# Shaping a nanobody against a SinR family protein

The surface that this nanobody covers on its target, a SinR family protein, has three parts: a helix bearing exposed lysines, an adjoining loop rich in aromatic side chains, and a second helix near the C-terminus.

Target sequence: MNTILIGYDLNKKGQNYETLISEIKKLGTWWHCLDSTWLIKSNATPVSILEKLKQFIDSNDELFITQIYNNSAWIGFNKECSDWLRQNL

Starting nanobody: EVKLVESGGGLVQPGGSLRLSCAASGSISRIEDMGWYRQTPGKQRDLVADIDTRGSTAYGDSVKGRFTISRDNTKNTVYLQMNSLKPEDTAVYYCYGYKRGAPQYWGQGTQVTVSS

A model of the two together, with the target as the first chain:
């Protein structure tokens, strides 16, 4: 089971991105302790995830998807968010 | 800080129905999303359904039209009505909750078995 980072900038004011969010939730279990960044547990590839998610954004939006391996660092999260990272990264 | 307790699992025949319940307790004042994932042996947990405080829902593709999620905010309880059950629905069903700034909280899981 891999850890996948999904980051985005959604630039259209007033646009409803509810479908994008529900599609992210369908990819696996997740960590969402940042406003625009998700970590998900999935065996799907970043390319296959991009092909699925790009349907729910427009040309002004940015989307970045990468697999995370070990060698991570973080600061500023509460205990629950930090514990998840410690256990899953 | 958030505890989730599932109930309602069991054995049912194909075509049958079950209703799952999940009650949240603890530091629950800011729970935004509640819902259900399911897992079969050797596979990842997959979204079954979720619902936010406004009643907006999402469903996994394989259960859409057969399962209905609902939420009682006064009881901090989420329900999953499962109709037209198939052998493929056999899994451990996990309740989850999410509040802003926290990872997903999980229940212990309840077994659903669809078999003749």

Residues are numbered sequentially along each chain, without an antibody numbering scheme. Nothing here is measured in a laboratory; all structures and outcomes are computed predictions.

In the starting model, binder D33 and D50 form salt bridges with target K25, and binder D61 pairs with K26. The nanobody's framework lies against the target loop around T29, while its CDR3 runs past target W30 and H32 to the helix carrying E80, C81 and W84. Each variant is compared with its parent, the best design up to that point.

## 1. P103→M / Y105→H

This pair of CDR3 replacements is predicted to impair binding severely. In the parent, binder P103 packs against target E80, C81 and W84, and binder Y105 both rests on E80 and hydrogen-bonds to it. Methionine removes proline's backbone constraint, and histidine has a shorter reach than tyrosine. The variant has no reliable docked position, and either change could be responsible.

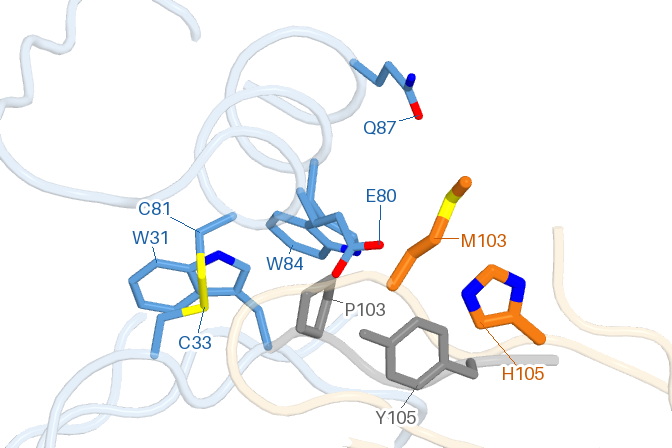
P103→M / Y105→H near target E80, C81 and W84, with old side chains in gray, new ones in orange and target residues in blue. The close-ups each come from a single predicted structure, whose polar contacts are dashed; the discussion ignores those that don't recur across predictions.

## 2. S56→P / Y96→F

With these replacements, the modelled interface deteriorates sharply. The parent's S56, in CDR2, only grazes target E18, while its Y96, in CDR3, packs against target W30. Phenylalanine keeps the ring but drops the hydroxyl, and proline may distort CDR2. No dependable pose emerges to show which matters.

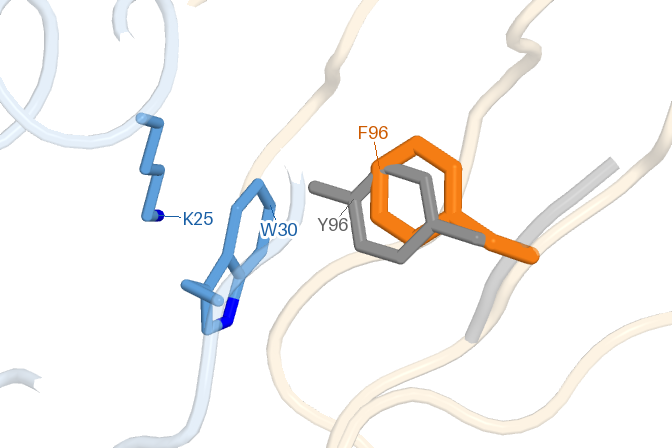
Y96→F beside target K25 and W30.

## 3. Y98→L / A102→S

A large loss of binding is predicted for this CDR3 pair. Binder Y98 ordinarily lies against target W30 and H32 and hydrogen-bonds to the H32 backbone. Leucine offers neither a flat ring nor a hydroxyl, a plausible reason why the variant cannot be placed with confidence. The serine may also contribute, although binder A102 only skims the target.

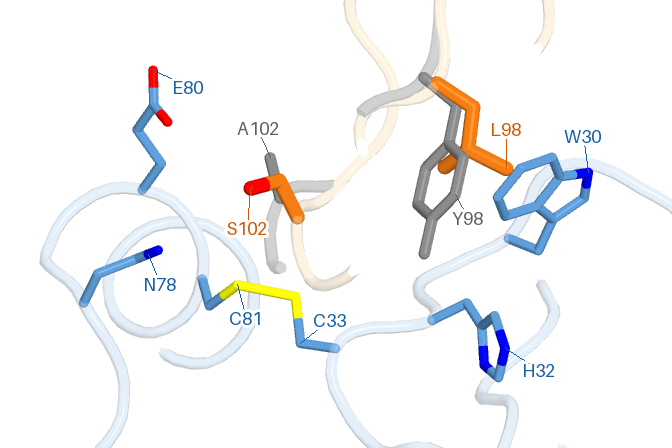
Y98→L / A102→S, overlaid on the parent's pose, near target W30, H32, E80 and C81.

## 4. A58→S / Q104→M

Together, these replacements are predicted to improve binding. Binder Q104 packs against target W30 and hydrogen-bonds to its backbone; methionine gives up that bond but packs against both T29 and W30. A flexible, nonpolar side chain may suit this part of the loop better. In CDR2, serine brushes target S22 just as alanine does, though it cannot be denied a share of the effect. This variant becomes the parent.

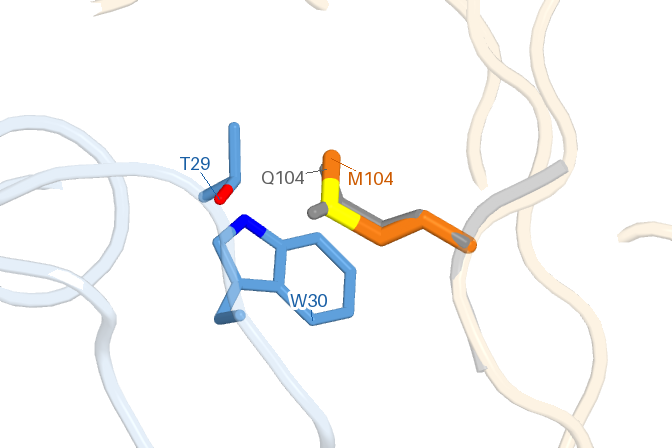
Q104→M beside target T29 and W30.

## 5. Y98→Q / M104→L

The modelled interface deteriorates badly with these two CDR3 replacements. Glutamine at binder position 98 can form hydrogen bonds but has no aromatic face for target W30 and H32. Leucine at 104 remains nonpolar, yet its branched shape may fit T29 and W30 less well than methionine. Without a trustworthy pose, both explanations are tentative.

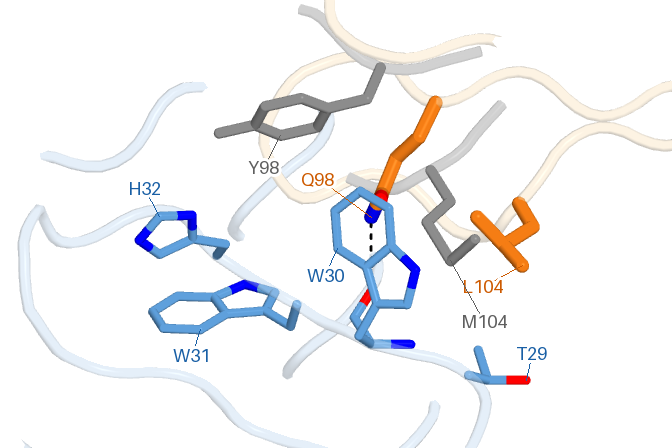
Y98→Q / M104→L near target T29, W30 and H32.

## 6. R54→K / Y96→V

This variant is predicted to bind far more weakly than its parent. Binder R54, in CDR2, forms a salt bridge with target E18, and lysine at least preserves the charge. Valine at 96 is the more drastic change, removing the ring that meets target W30. That loss may explain the absence of a convincing pose, but it is not tested alone.

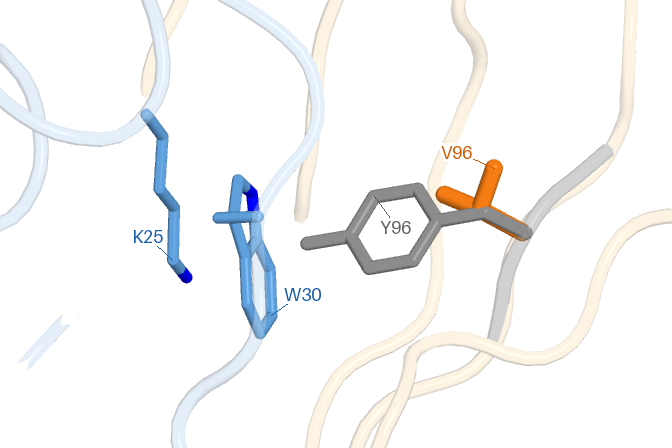
Y96→V, superimposed on the parent's pose, beside target K25 and W30.

## 7. Y59→W / Y98→N

Predicted binding falls steeply with this pair. Binder Y59, in CDR2, has only a glancing contact with target K26, whereas Y98 sits firmly against W30 and H32. Asparagine is short and polar and is unlikely to cover the same surface. As with leucine and glutamine at 98, a variant lacking the ring has no well-defined pose.

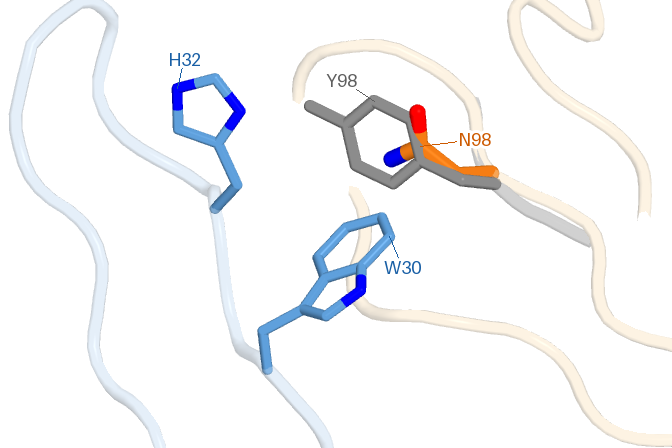
Y98→N beside target W30 and H32.

## 8. D33→E / A102→S

These conservative replacements are predicted to impair binding. Glutamate at binder position 33, in CDR1, keeps the salt bridge to target K25. Serine at 102 skims target H32, C33, E80 and C81, as alanine does, and binder Y37 even gains packing against T29. The contacts do not account for the decline.

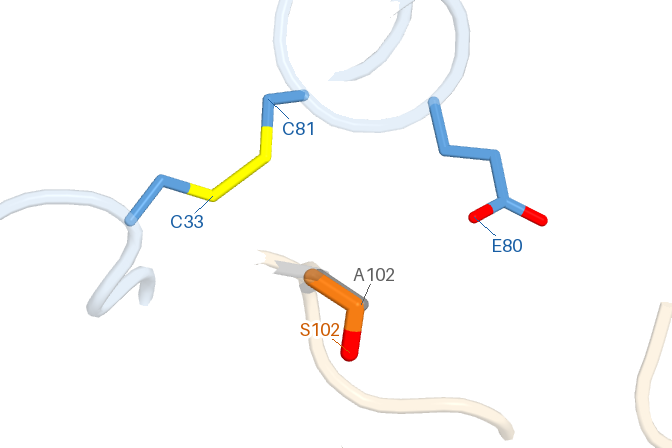
A102→S near target C33, E80 and C81.

## 9. S56→N / Y98→F

Here the modelled interface deteriorates greatly. Phenylalanine at binder position 98 still packs against target W30 and H32, but without a hydroxyl it loses the hydrogen bond to the H32 backbone. Asparagine at 56 remains at the fringe of target E18. The lost bond, with no extra ring surface in exchange, is a possible cause, though the two replacements are not separated.

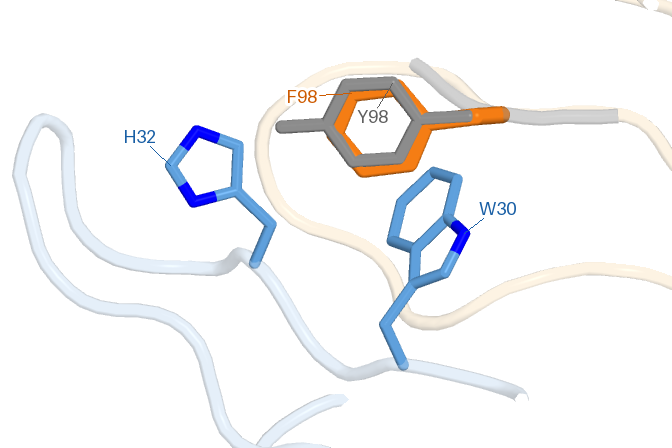
Y98→F beside target W30 and H32.

## 10. D52→S / Y98→W

The modelled interface improves with this combination. Tryptophan at binder position 98 packs against target W30 and H32 and, like phenylalanine, makes no hydrogen bond to the H32 backbone. That bond is therefore dispensable here, perhaps because the broader ring makes up for it. Neither aspartate nor serine at 52, in CDR2, holds a steady target contact, but an indirect benefit is possible. Both replacements pass into the new parent.

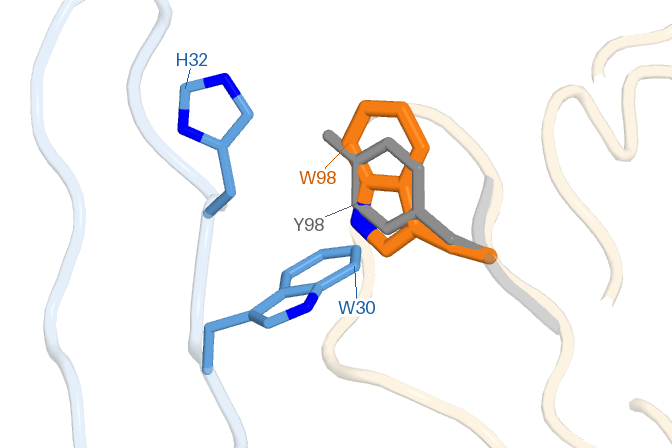
Y98→W beside target W30 and H32.

## 11. Y96→A / P103→K

Replacing these two CDR3 residues is predicted to impair binding drastically. Alanine at binder position 96 removes the ring that meets target W30. Lysine at 103 might seem a good partner for target E80, but it puts a long, charged chain where compact proline also packs against C81 and W84. No reliable complex results, and the blame cannot be divided.

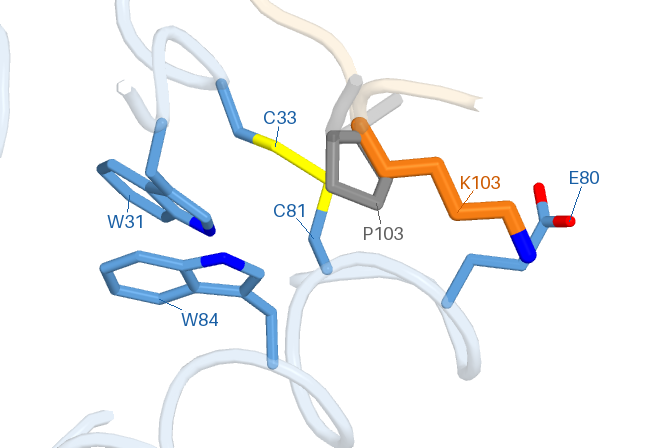
P103→K, overlaid on the parent's pose, near target E80, C81 and W84.

## 12. A102→S / P103→L

For these neighbouring replacements, the modelled interface deteriorates markedly. Leucine at binder position 103 keeps proline's contacts with target E80, C81 and W84 and also reaches W31, while serine at 102 remains peripheral. Touching more of the target evidently need not help. Proline may matter for holding CDR3 in shape, something the contacts alone would not reveal.

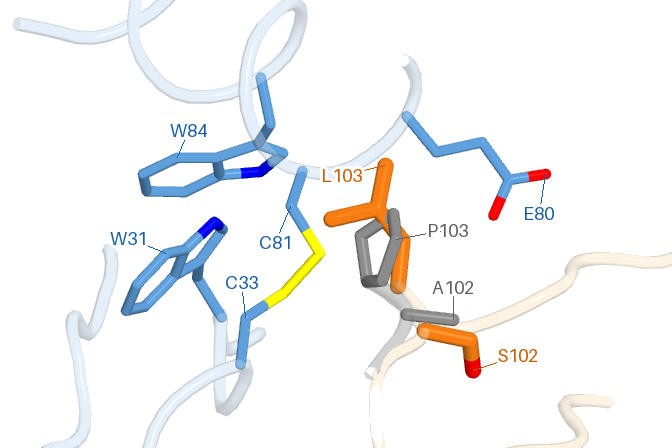
A102→S / P103→L near target W31, E80, C81 and W84.

## 13. Y59→W / A102→Y

This pair is predicted to improve binding. Where binder A102 only skims the surface, tyrosine packs against target N78 and E80, plausibly using space that the methyl group leaves empty. Tryptophan at 59 stays marginal to target K26, although neighbouring binder S58 now packs against S22, so CDR2 may contribute too. The success of a variant containing W59 also points toward N98 as the trouble in variant 7. This design takes over as parent.

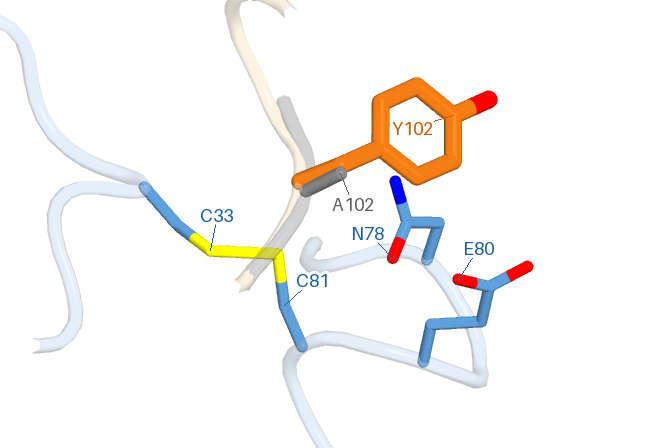
A102→Y near target N78, E80 and C81.

## 14. S58→L / Y105→S

Binding is predicted to suffer heavily from these replacements. In the current parent, binder S58 hydrogen-bonds to target S22; leucine packs against S22 and K25 but cannot make that bond. Serine at 105 loses tyrosine's hydrogen bond and packing with target E80. Elsewhere, binder Y37 gains packing on T29, but L47 loses its contact with K25 and R100 its salt bridge to D35, suggesting a disturbance across the interface.

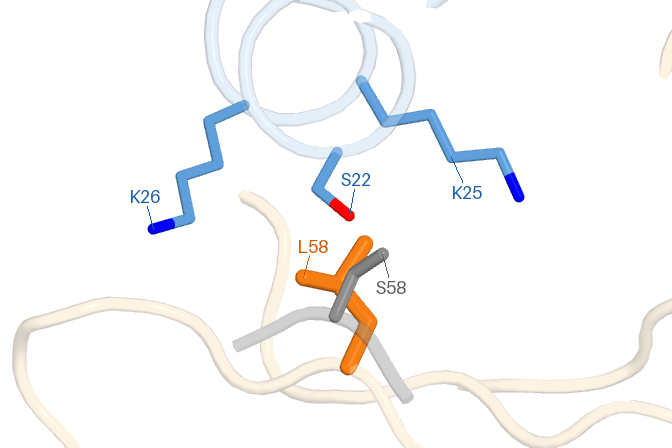
S58→L beside target S22, K25 and K26.

## 15. W59→E / P103→I

The modelled interface is far poorer with this pair. Glutamate at binder position 59 only grazes target K26, forming no salt bridge despite the opposite charge. Isoleucine at 103 still packs against target E80, C81 and W84, but adjacent binder Y102 loses its hold on N78 and E80. A new salt bridge from binder R30 to E80 does not make up the difference. The pattern fits the idea that proline helps position its neighbour.

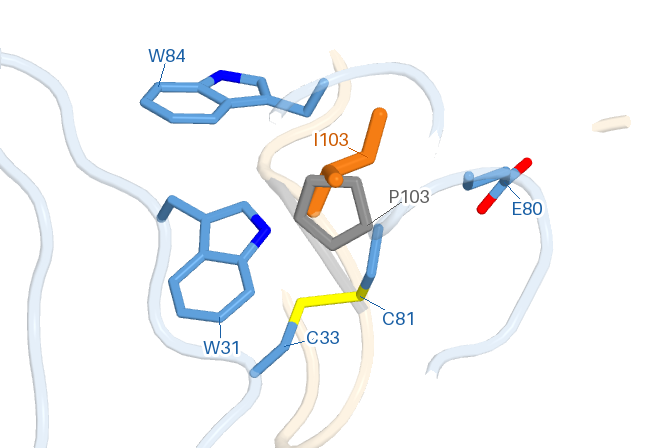
P103→I near target E80, C81 and W84.

## 16. S58→V / Y102→A

These replacements are predicted to impair binding. Valine at binder position 58 keeps the packing against target S22 but forfeits the hydrogen bond, and binder L47 loses contact with K26. Returning 102 to alanine trades packing on target N78 and E80 for light contact with the nearby surface. Both sites give something up, so either may contribute.

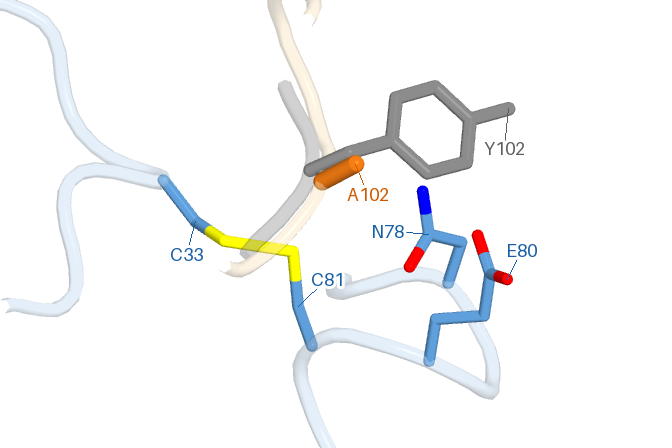
Y102→A near target N78, E80 and C81.

## 17. Y102→A / M104→Q

When both positions revert to their starting residues, the modelled interface deteriorates. Binder A102 again no longer packs against target N78 and E80. Binder Q104 recovers its hydrogen bond to the W30 backbone and still rests on W30, but lacks methionine's contact with T29. The restored bond apparently does not repay the combined loss of packing.

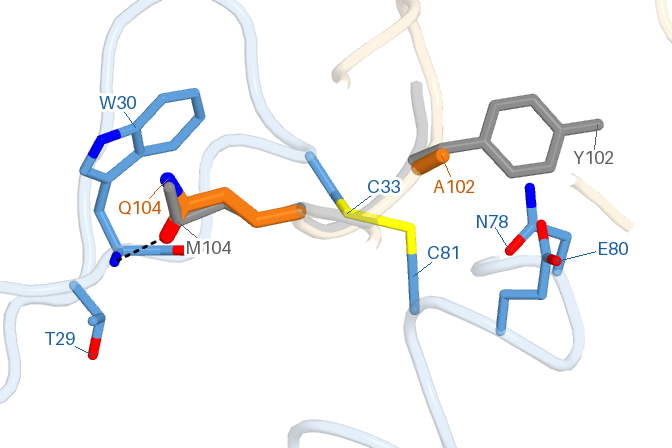
Y102→A / M104→Q near target T29, W30, N78 and E80.

## 18. G101→I / M104→D

This CDR3 pair is predicted to impair binding severely. Binder G101 hydrogen-bonds to target N78 through its backbone, in a geometry that bulky, branched isoleucine may not allow. Aspartate at 104 puts a short, charged group where methionine lies against target T29 and W30. The variant settles into no credible pose, so neither explanation can be checked.

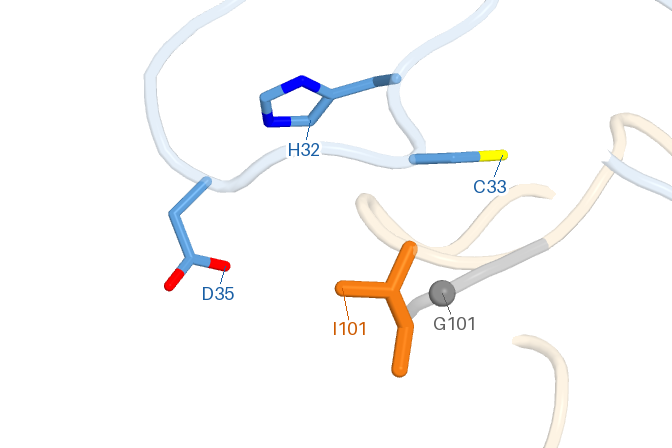
G101→I, superimposed on the parent's pose, near target H32, C33 and D35.

## 19. S56→G / P103→E

A steep decline in binding is predicted for this variant. By now binder S56 hydrogen-bonds to target E18, and glycine removes the hydroxyl. Glutamate at 103 discards proline's rigidity and would bring a negative charge close to target E80. Either could unsettle the complex, whose arrangement is left uncertain.

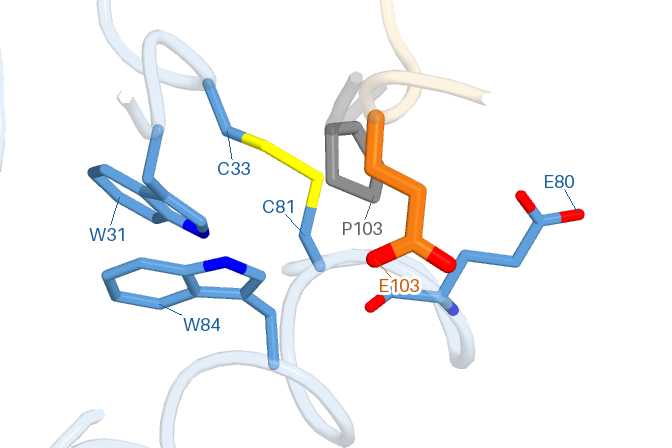
P103→E, overlaid on the parent's pose, near target E80, C81 and W84.

## The resulting design

The best design overall is variant 13, which carries D52→S / A58→S / Y59→W / Y98→W / A102→Y / Q104→M. Its interface is modelled with confidence, and it is predicted to bind far better than the starting nanobody.

Final nanobody: EVKLVESGGGLVQPGGSLRLSCAASGSISRIEDMGWYRQTPGKQRDLVADISTRGSTSWGDSVKGRFTISRDNTKNTVYLQMNSLKPEDTAVYYCYGWKRGYPMYWGQGTQVTVSS

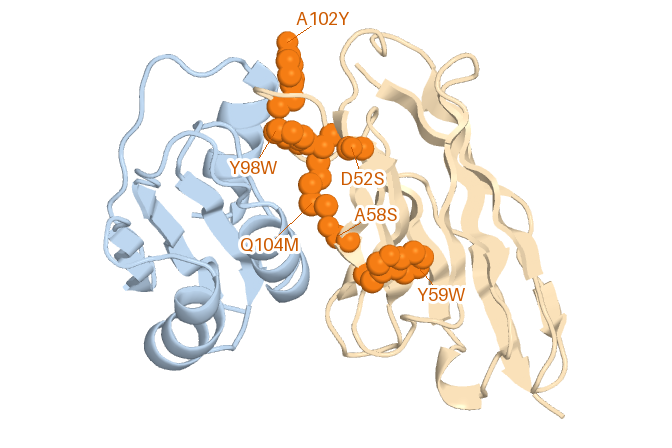
The whole final complex, with the target in pale blue, the binder in pale orange and side chains that differ from the start as orange spheres.

## What this target wants from a binder

Because the replacements come in pairs, preferences at single positions are inferences. On the target loop, the predictions favor broad aromatic and nonpolar surfaces: binder Y96 against W30, tryptophan at 98 against W30 and H32, and methionine at 104 against T29 and W30. Every variant that replaces Y96, or puts anything smaller than tyrosine at 98, fares much worse.

Around target N78 and the C-terminal helix, they favor glycine at binder position 101, tyrosines at 102 and 105, and proline at 103. All variants lacking that proline are predicted to bind far more weakly, even those whose nonpolar substitutes keep its contacts.

Along the lysine-bearing helix, the favored design offers polar partners: serines at binder positions 56 and 58 for target E18 and S22, and aspartates at 33, 50 and 61 for K25 and K26. Binder R100 pairs with target D35, while framework residues Y37, Q44, R45, L47 and W106 support the interface. Of these charged and framework positions, only 33 is varied.

The predictions thus favor keeping the shape of CDR3 while extending its packing. They argue against charges at 103 or 104, nonpolar replacements for S58, and small side chains where an aromatic ring already covers the target.